The target is the small subunit of acetolactate synthase from Spirochaetia.

Target sequence: MKHILKILVNNHPGVMSHVSGLFTRRSYNIDSIAVGVTVNPEISSMVIVVKGDEATVDQVKRQLLKLPDVLEVEDLAYHDCVSRELVLLVVKLTETTRTEILSVCEVFEAKIADLTHSSLTIEYSGNSRKVNAIVEIMSKYGIEEIVRTGQIAIRYRSVGS

Starting minibinder: GRRRGPIRRAKLSKRLSDDGYSLDQSVIVEDADGNRRSSSEHLDLTDDPAAEILAAIRRFLALRDEAIAAQQ

Predicted starting complex, target first:
Amino acid sequence: MKHILKILVNNHPGVMSHVSGLFTRRSYNIDSIAVGVTVNPEISSMVIVVKGDEATVDQVKRQLLKLPDVLEVEDLAYHDCVSRELVLLVVKLTETTRTEILSVCEVFEAKIADLTHSSLTIEYSGNSRKVNAIVEIMSKYGIEEIVRTGQIAIRYRSVGS
Amino acid sequence: GRRRGPIRRAKLSKRLSDDGYSLDQSVIVEDADGNRRSSSEHLDLTDDPAAEILAAIRRFLALRDEAIAAQQ
Repeated sequence: MKHILKILVNNHPGVMSHVSGLFTRRSYNIDSIAVGVTVNPEISSMVIVVKGDEATVDQVKRQLLKLPDVLEVEDLAYHDCVSRELVLLVVKLTETTRTEILSVCEVFEAKIADLTHSSLTIEYSGNSRKVNAIVEIMSKYGIEEIVRTGQIAIRYRSVGS
Repeated sequence: GRRRGPIRRAKLSKRLSDDGYSLDQSVIVEDADGNRRSSSEHLDLTDDPAAEILAAIRRFLALRDEAIAAQQ
């Protein structure tokens, strides 16, 4: 089971090292880490996707809270969230695949960032299901390069009204 | 009628839902006289959305290719 942890940290030079070191030392299974500053430039948010059972994730949360620069830890797996990942893909183009690849881009509403005779560079942002789907489809044509941010997420603010 | 004008344009309208659980596709074909024909599909996506989406795209591309060939 995947858990999405949202972590608020003090924006100090060593904080990434401390957080990643905790995960490395304890061999936690991390799918992704995404980091960015908040509206407060002294505070960053980290979104960490972890594979594990509830006991393992609970241990991760407790260990994170022991770090002096960690201010908050929230497990978003139990909440309705807006989640997104940005991916940049370089997909191989041929004359026989061009139309089909462009149709995939239209279905997903992916943006074309660059085009050559033999390649298409695509920008796509979506939830995990949609990102995984477009990456899987494009892999059939040949992905020359892929860069992914990892998932970020935030709770819905709407409360049933 | 007994003869359709040459295809002037074909427009494919596609929408994957925000959550990724449904796909709506349509094709609108317009001949030189401004007559329009449409075909559409709504698909509820299940366990393998990548394969289902690609299959749907291929069906609509085949429909477009058939429409283009028919004007010749």

Every structure and every effect on binding described here comes from computation, not from measurement.

## Phenylalanine at 45

What does L45F do to the starting design? Computed binding goes down. The binder's loop residue L45 only grazes target R129, and phenylalanine finds no lasting contact. Elsewhere, binder K14 and T46 lose their hydrogen bonds to target S103 and R129, and binder L54 leaves target I137, so the ring may shift how the binder sits.

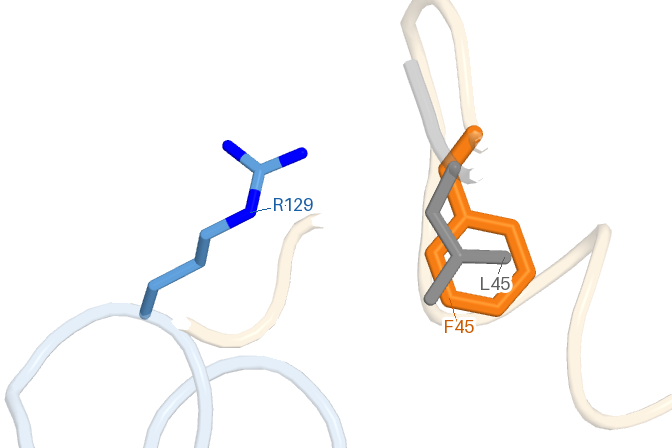
L45F beside target R129, with the old side chain in gray, the new one in orange and target residues in blue. Here and below, any dashes link polar atoms that lie close in one sampled model; only those that persist from model to model count as bonds in the text.

## Valine at 23

How does L23V fare? It is a poorer predicted binder. L23, on the binder's second strand, just reaches target V107, while the shorter valine makes no stable contact. The K14 hydrogen bond and L54's contact with target I137 also go, suggesting that leucine helps support its neighbours.

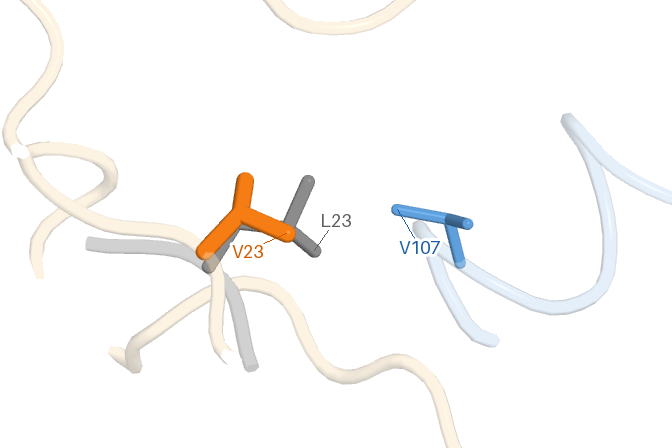
L23V near target V107.

## Lysine at 45

What about L45K? It is predicted to impair binding severely, and the complex cannot be modelled reliably. A positive charge near target R129 could be repelled, but since uncharged phenylalanine also fares poorly, leucine's shape may matter too.

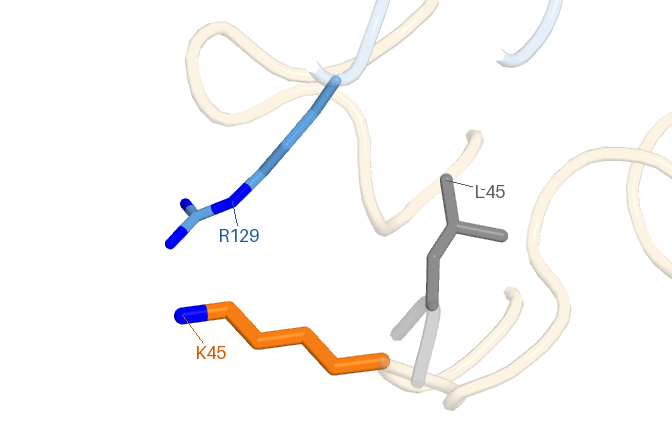
L45K beside target R129.

## Positions 18, 45 and 48

What happens with D18Y/L45F/D48K? Computed binding drops sharply, with no convincing pose. The variant removes binder D18's salt bridge to target R84, repeats L45F, and reverses the charge of binder D48, which lies near the similarly negative target E136. That reversal looks sensible on paper, but its own effect cannot be separated here.

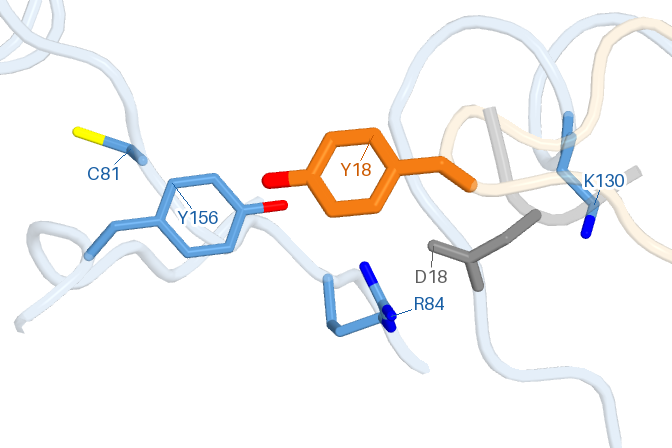
D18Y, laid onto the earlier design's pose, with target C81, R84, K130 and Y156.

## Positions 19, 46 and 50

How does D19T/T46I/A50Q compare? It is a much poorer predicted binder, without a dependable pose. In the running best, binder D19 and T46 make backbone hydrogen bonds with target N127 and R129, and binder A50 nestles against target A133, E136 and I137. Glutamine may crowd that spot, though either loop mutation could be responsible.

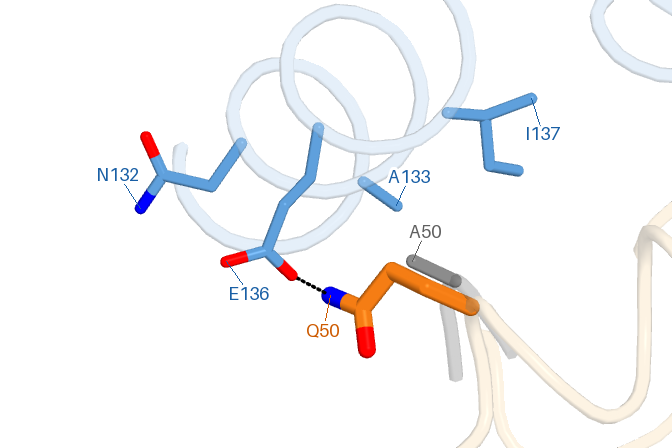
A50Q with target N132, A133, E136 and I137.

## Asparagine at 54

What is the effect of L54N? It is predicted to be strongly deleterious, leaving the binder's placement uncertain. L54 projects from the binder's helix onto target E100, I137 and K140. A shorter, polar asparagine is probably a poor partner for the isoleucine and the carbon stems of the charged residues.

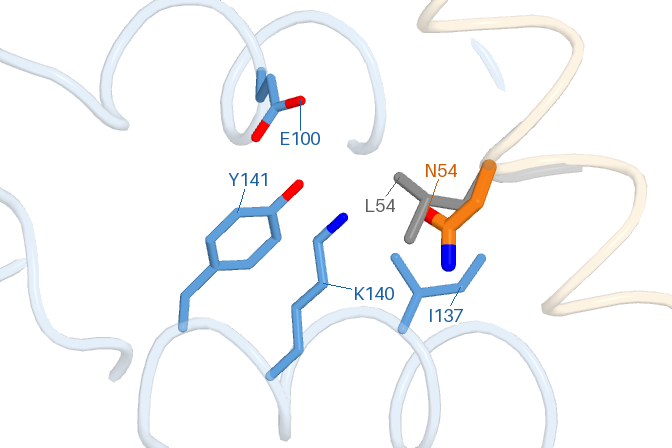
L54N with target E100, I137, K140 and Y141.

## Tyrosine at 14

Where does K14Y take the design? Computed binding goes up substantially, and this becomes the running best. K14, on the binder's first strand, hydrogen-bonds to target S103, forms a salt bridge with E106 and rests against E106 and V107. Tyrosine gives up the polar links but keeps the packing. A broad, rigid ring plausibly covers this patch better than a flexible lysine, and exposed salt bridges often contribute little because water competes for both charges.

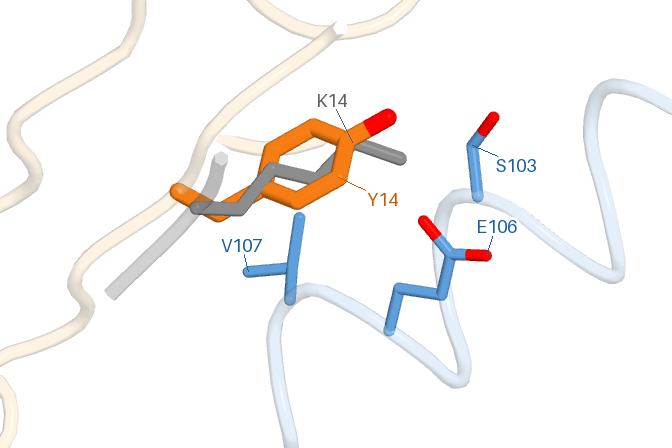
K14Y with target S103, E106 and V107.

## Phenylalanine at 54

With Y14 in place, what does L54F do? It is predicted to impair binding. Phenylalanine still meets target I137 and K140, but trades E100 for Y141. Alongside the asparagine result, this suggests that the site needs leucine's shape as well as its hydrophobicity.

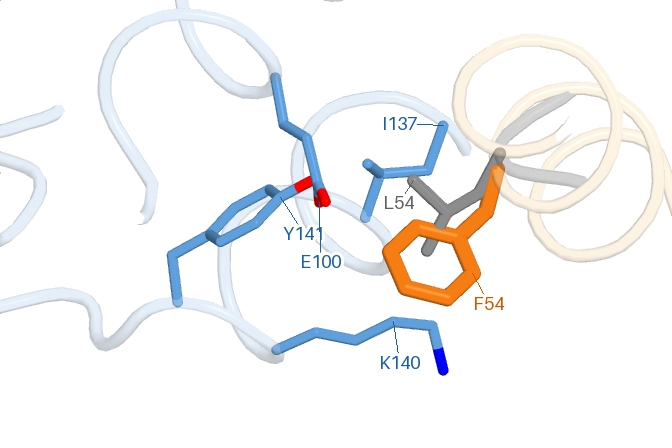
L54F with target E100, I137, K140 and Y141.

## Positions 11, 39 and 71

What comes of K11T/S39A/Q71A? The variant is a better predicted binder and takes over as the running best. None of these positions holds a contact with the target before or after, so contacts do not explain the gain. Threonine suits a strand and alanine a helix, which might steady the fold at 11 and 71, but no single mutation can be credited.

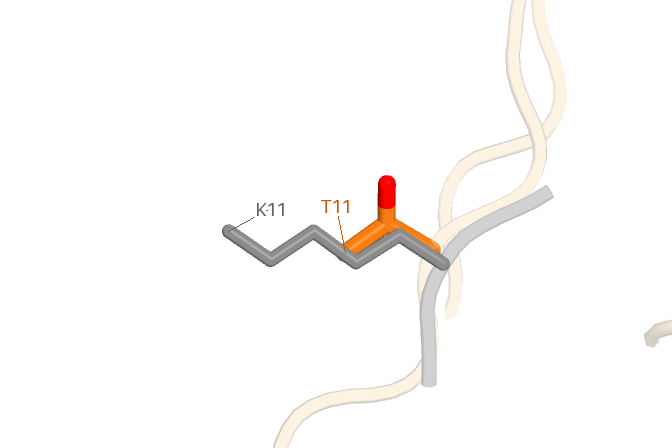
K11T, with no target residue close enough to be drawn.

## Positions 27, 46 and 49

Does V27L/T46S/P49M change the picture? It is predicted to be about neutral and is not carried forward. Binder position 27 stays off the interface, and S46 retains the backbone hydrogen bond to target R129. Methionine extends binder position 49's reach from target R129 to K130 and A133, while binder L54 loses target I137. The changes may offset each other.

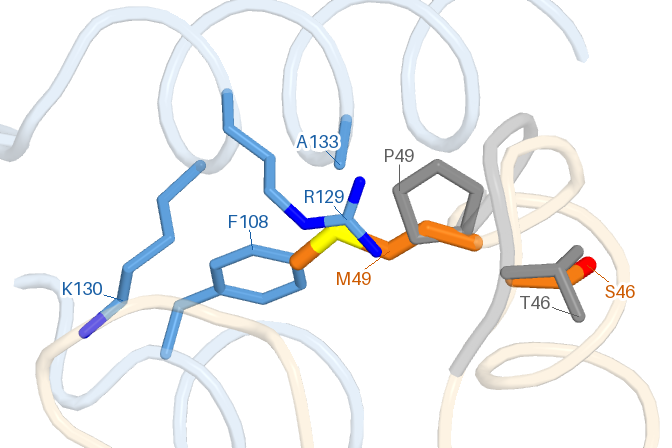
P49M and T46S with target F108, R129, K130 and A133.

## Methionine at 49

And P49M on its own? Computed binding falls steeply, and no trustworthy pose emerges. P49 lies against target R129 at the start of the binder's helix, where proline's rigidity may help set the geometry. The previous variant tolerates methionine, so its effect seems to depend on the accompanying mutations.

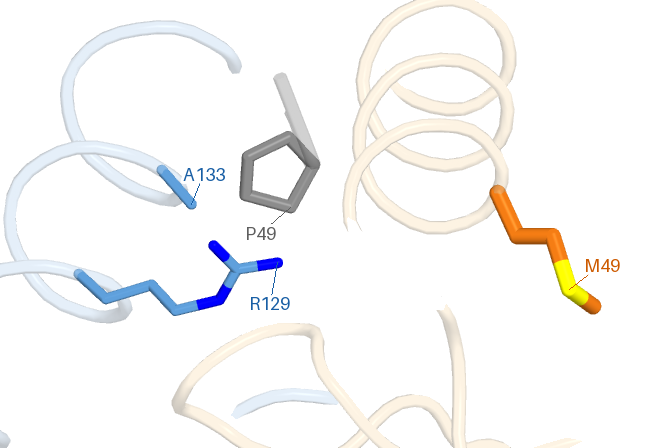
P49M, laid onto the earlier design's pose, with target R129 and A133.

## Positions 13, 43 and 46

How does S13V/L43I/T46S turn out? It is predicted to be deleterious. Binder strand positions 13 and 43 have no lasting target contact in either form, and S46 keeps its bond to target R129. Binder D18 gains a backbone hydrogen bond with target K130 and binder P49 reaches target A133, but L54 again loses I137. The binder may have shifted, though the cause is unclear.

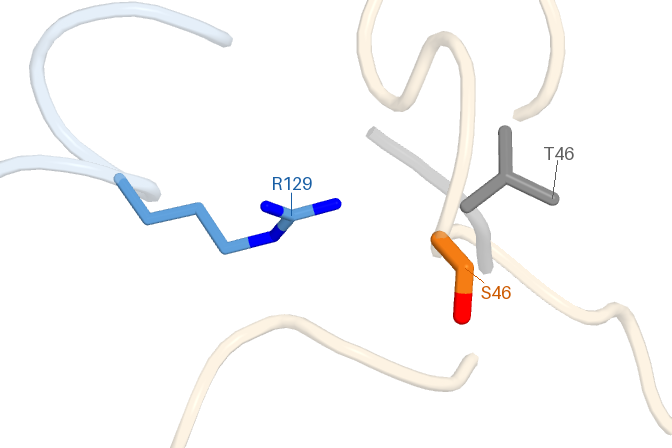
T46S beside target R129.

## Valine at 21

What does Y21V do? Computed binding goes down. Both residues touch target R129 from the binder's loop, so the contacts alone do not explain the loss. A tyrosine ring can lie along arginine's flat, charged tip, which a small valine probably cannot imitate.

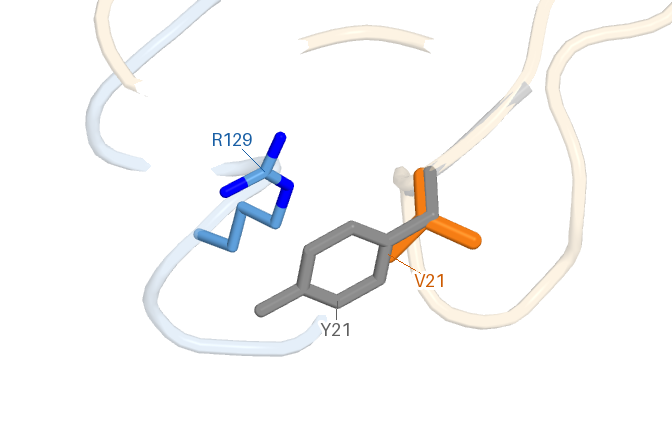
Y21V beside target R129.

## Lysine at 8

What follows from R8K? Predicted binding is essentially unchanged, and R8 stays. This position on the binder's first strand has no persistent target contact with either residue, and the mutation preserves its charge.

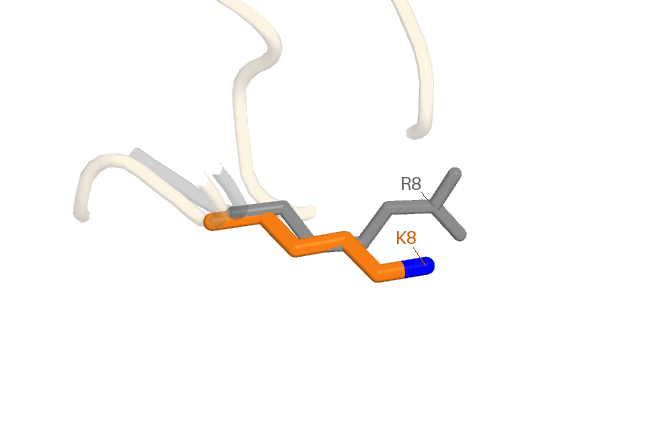
R8K, with no target residue near enough to be shown.

## Positions 21, 50 and 54

How does Y21R/A50E/L54A perform? It is a far poorer predicted binder. Binder R21 brings positive charge to target R129, binder E50 brings negative charge to target E136, and binder A54 only brushes target I137. Binder D19 also loses its bond to target N127.

There are compensations: binder D47 gains a salt bridge with target R129, binder D18 bonds to target K130, and binder D48 no longer sits close to E136. The new repulsions and lost packing probably outweigh them, in unknown shares.

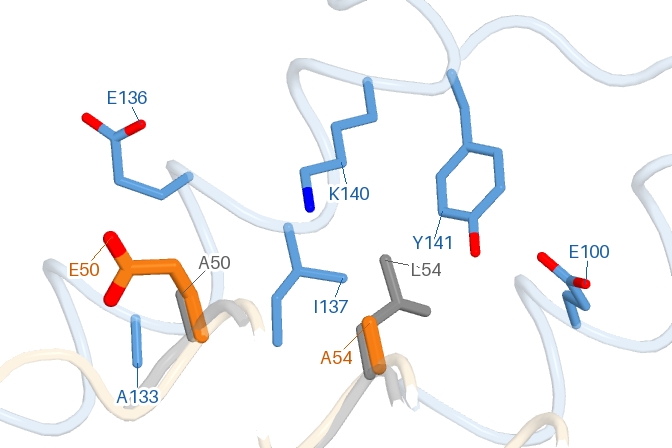
A50E and L54A with target E100, A133, E136, I137, K140 and Y141.

## Positions 18, 19 and 57

What is the result of D18M/D19K/I57V? It is predicted to impair binding greatly. In the running best, binder D18 only skims target N127 and K130. M18 adds a backbone hydrogen bond with K130, K19 keeps the one with N127, and binder Y14 now touches target S103.

However, where binder I57 spans target S103, V104 and V107, valine reaches only V104. Thinner packing could explain the loss, as could making the loop more positive near target R129 and K130.

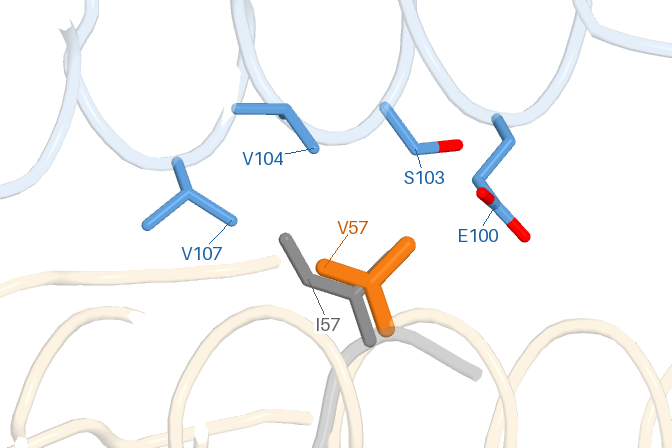
I57V with target E100, S103, V104 and V107.

## Serine at 46

What does T46S do by itself? It is predicted to be roughly neutral, and the running best keeps T46. The backbone hydrogen bond to target R129 persists, so threonine's methyl group appears dispensable. This hints that the loss with S13V/L43I/T46S involves the strand mutations.

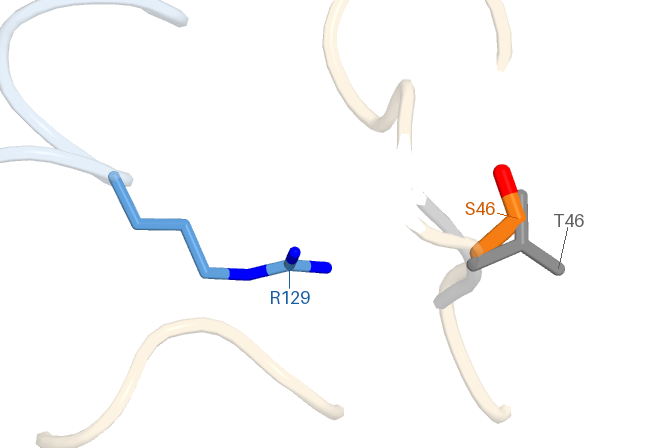
T46S next to target R129.

## What the target wants

The best design overall carries K11T/K14Y/S39A/Q71A. It is a far better predicted binder than the start, with a confidently modelled interface.

Final minibinder: GRRRGPIRRATLSYRLSDDGYSLDQSVIVEDADGNRRSASEHLDLTDDPAAEILAAIRRFLALRDEAIAAAQ

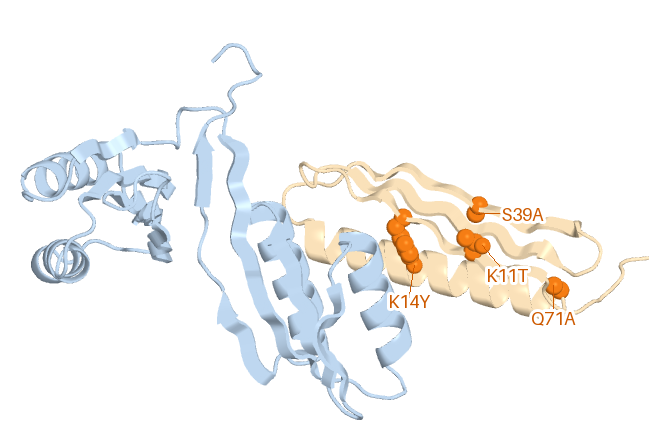
The final complex, with the target in pale blue, the binder in pale orange and side chains that differ from the start as orange spheres.

The predictions favor well-fitted hydrophobic cover over the target's helices. Tyrosine at binder position 14, against target E106 and V107, is the clearest gain, and leucine at 54, against target E100, I137 and K140, outperforms both asparagine and phenylalanine. Binder L16, A50, I53, I57 and L61 complete this surface, and binder R58 pairs with target E100, though none of these is tested alone.

Around target R129, the predictions favor the binder's tyrosine at 21, proline at 49 and either threonine or serine at 46, with binder S17, D19 and G20 making backbone hydrogen bonds to target K130, N127 and R129. Leucines at binder positions 23 and 45 are worth keeping despite their marginal contacts. The predictions argue against shrinking the helix's packing residues or placing like charges beside target R129 and E136, although that evidence comes largely from combined mutations.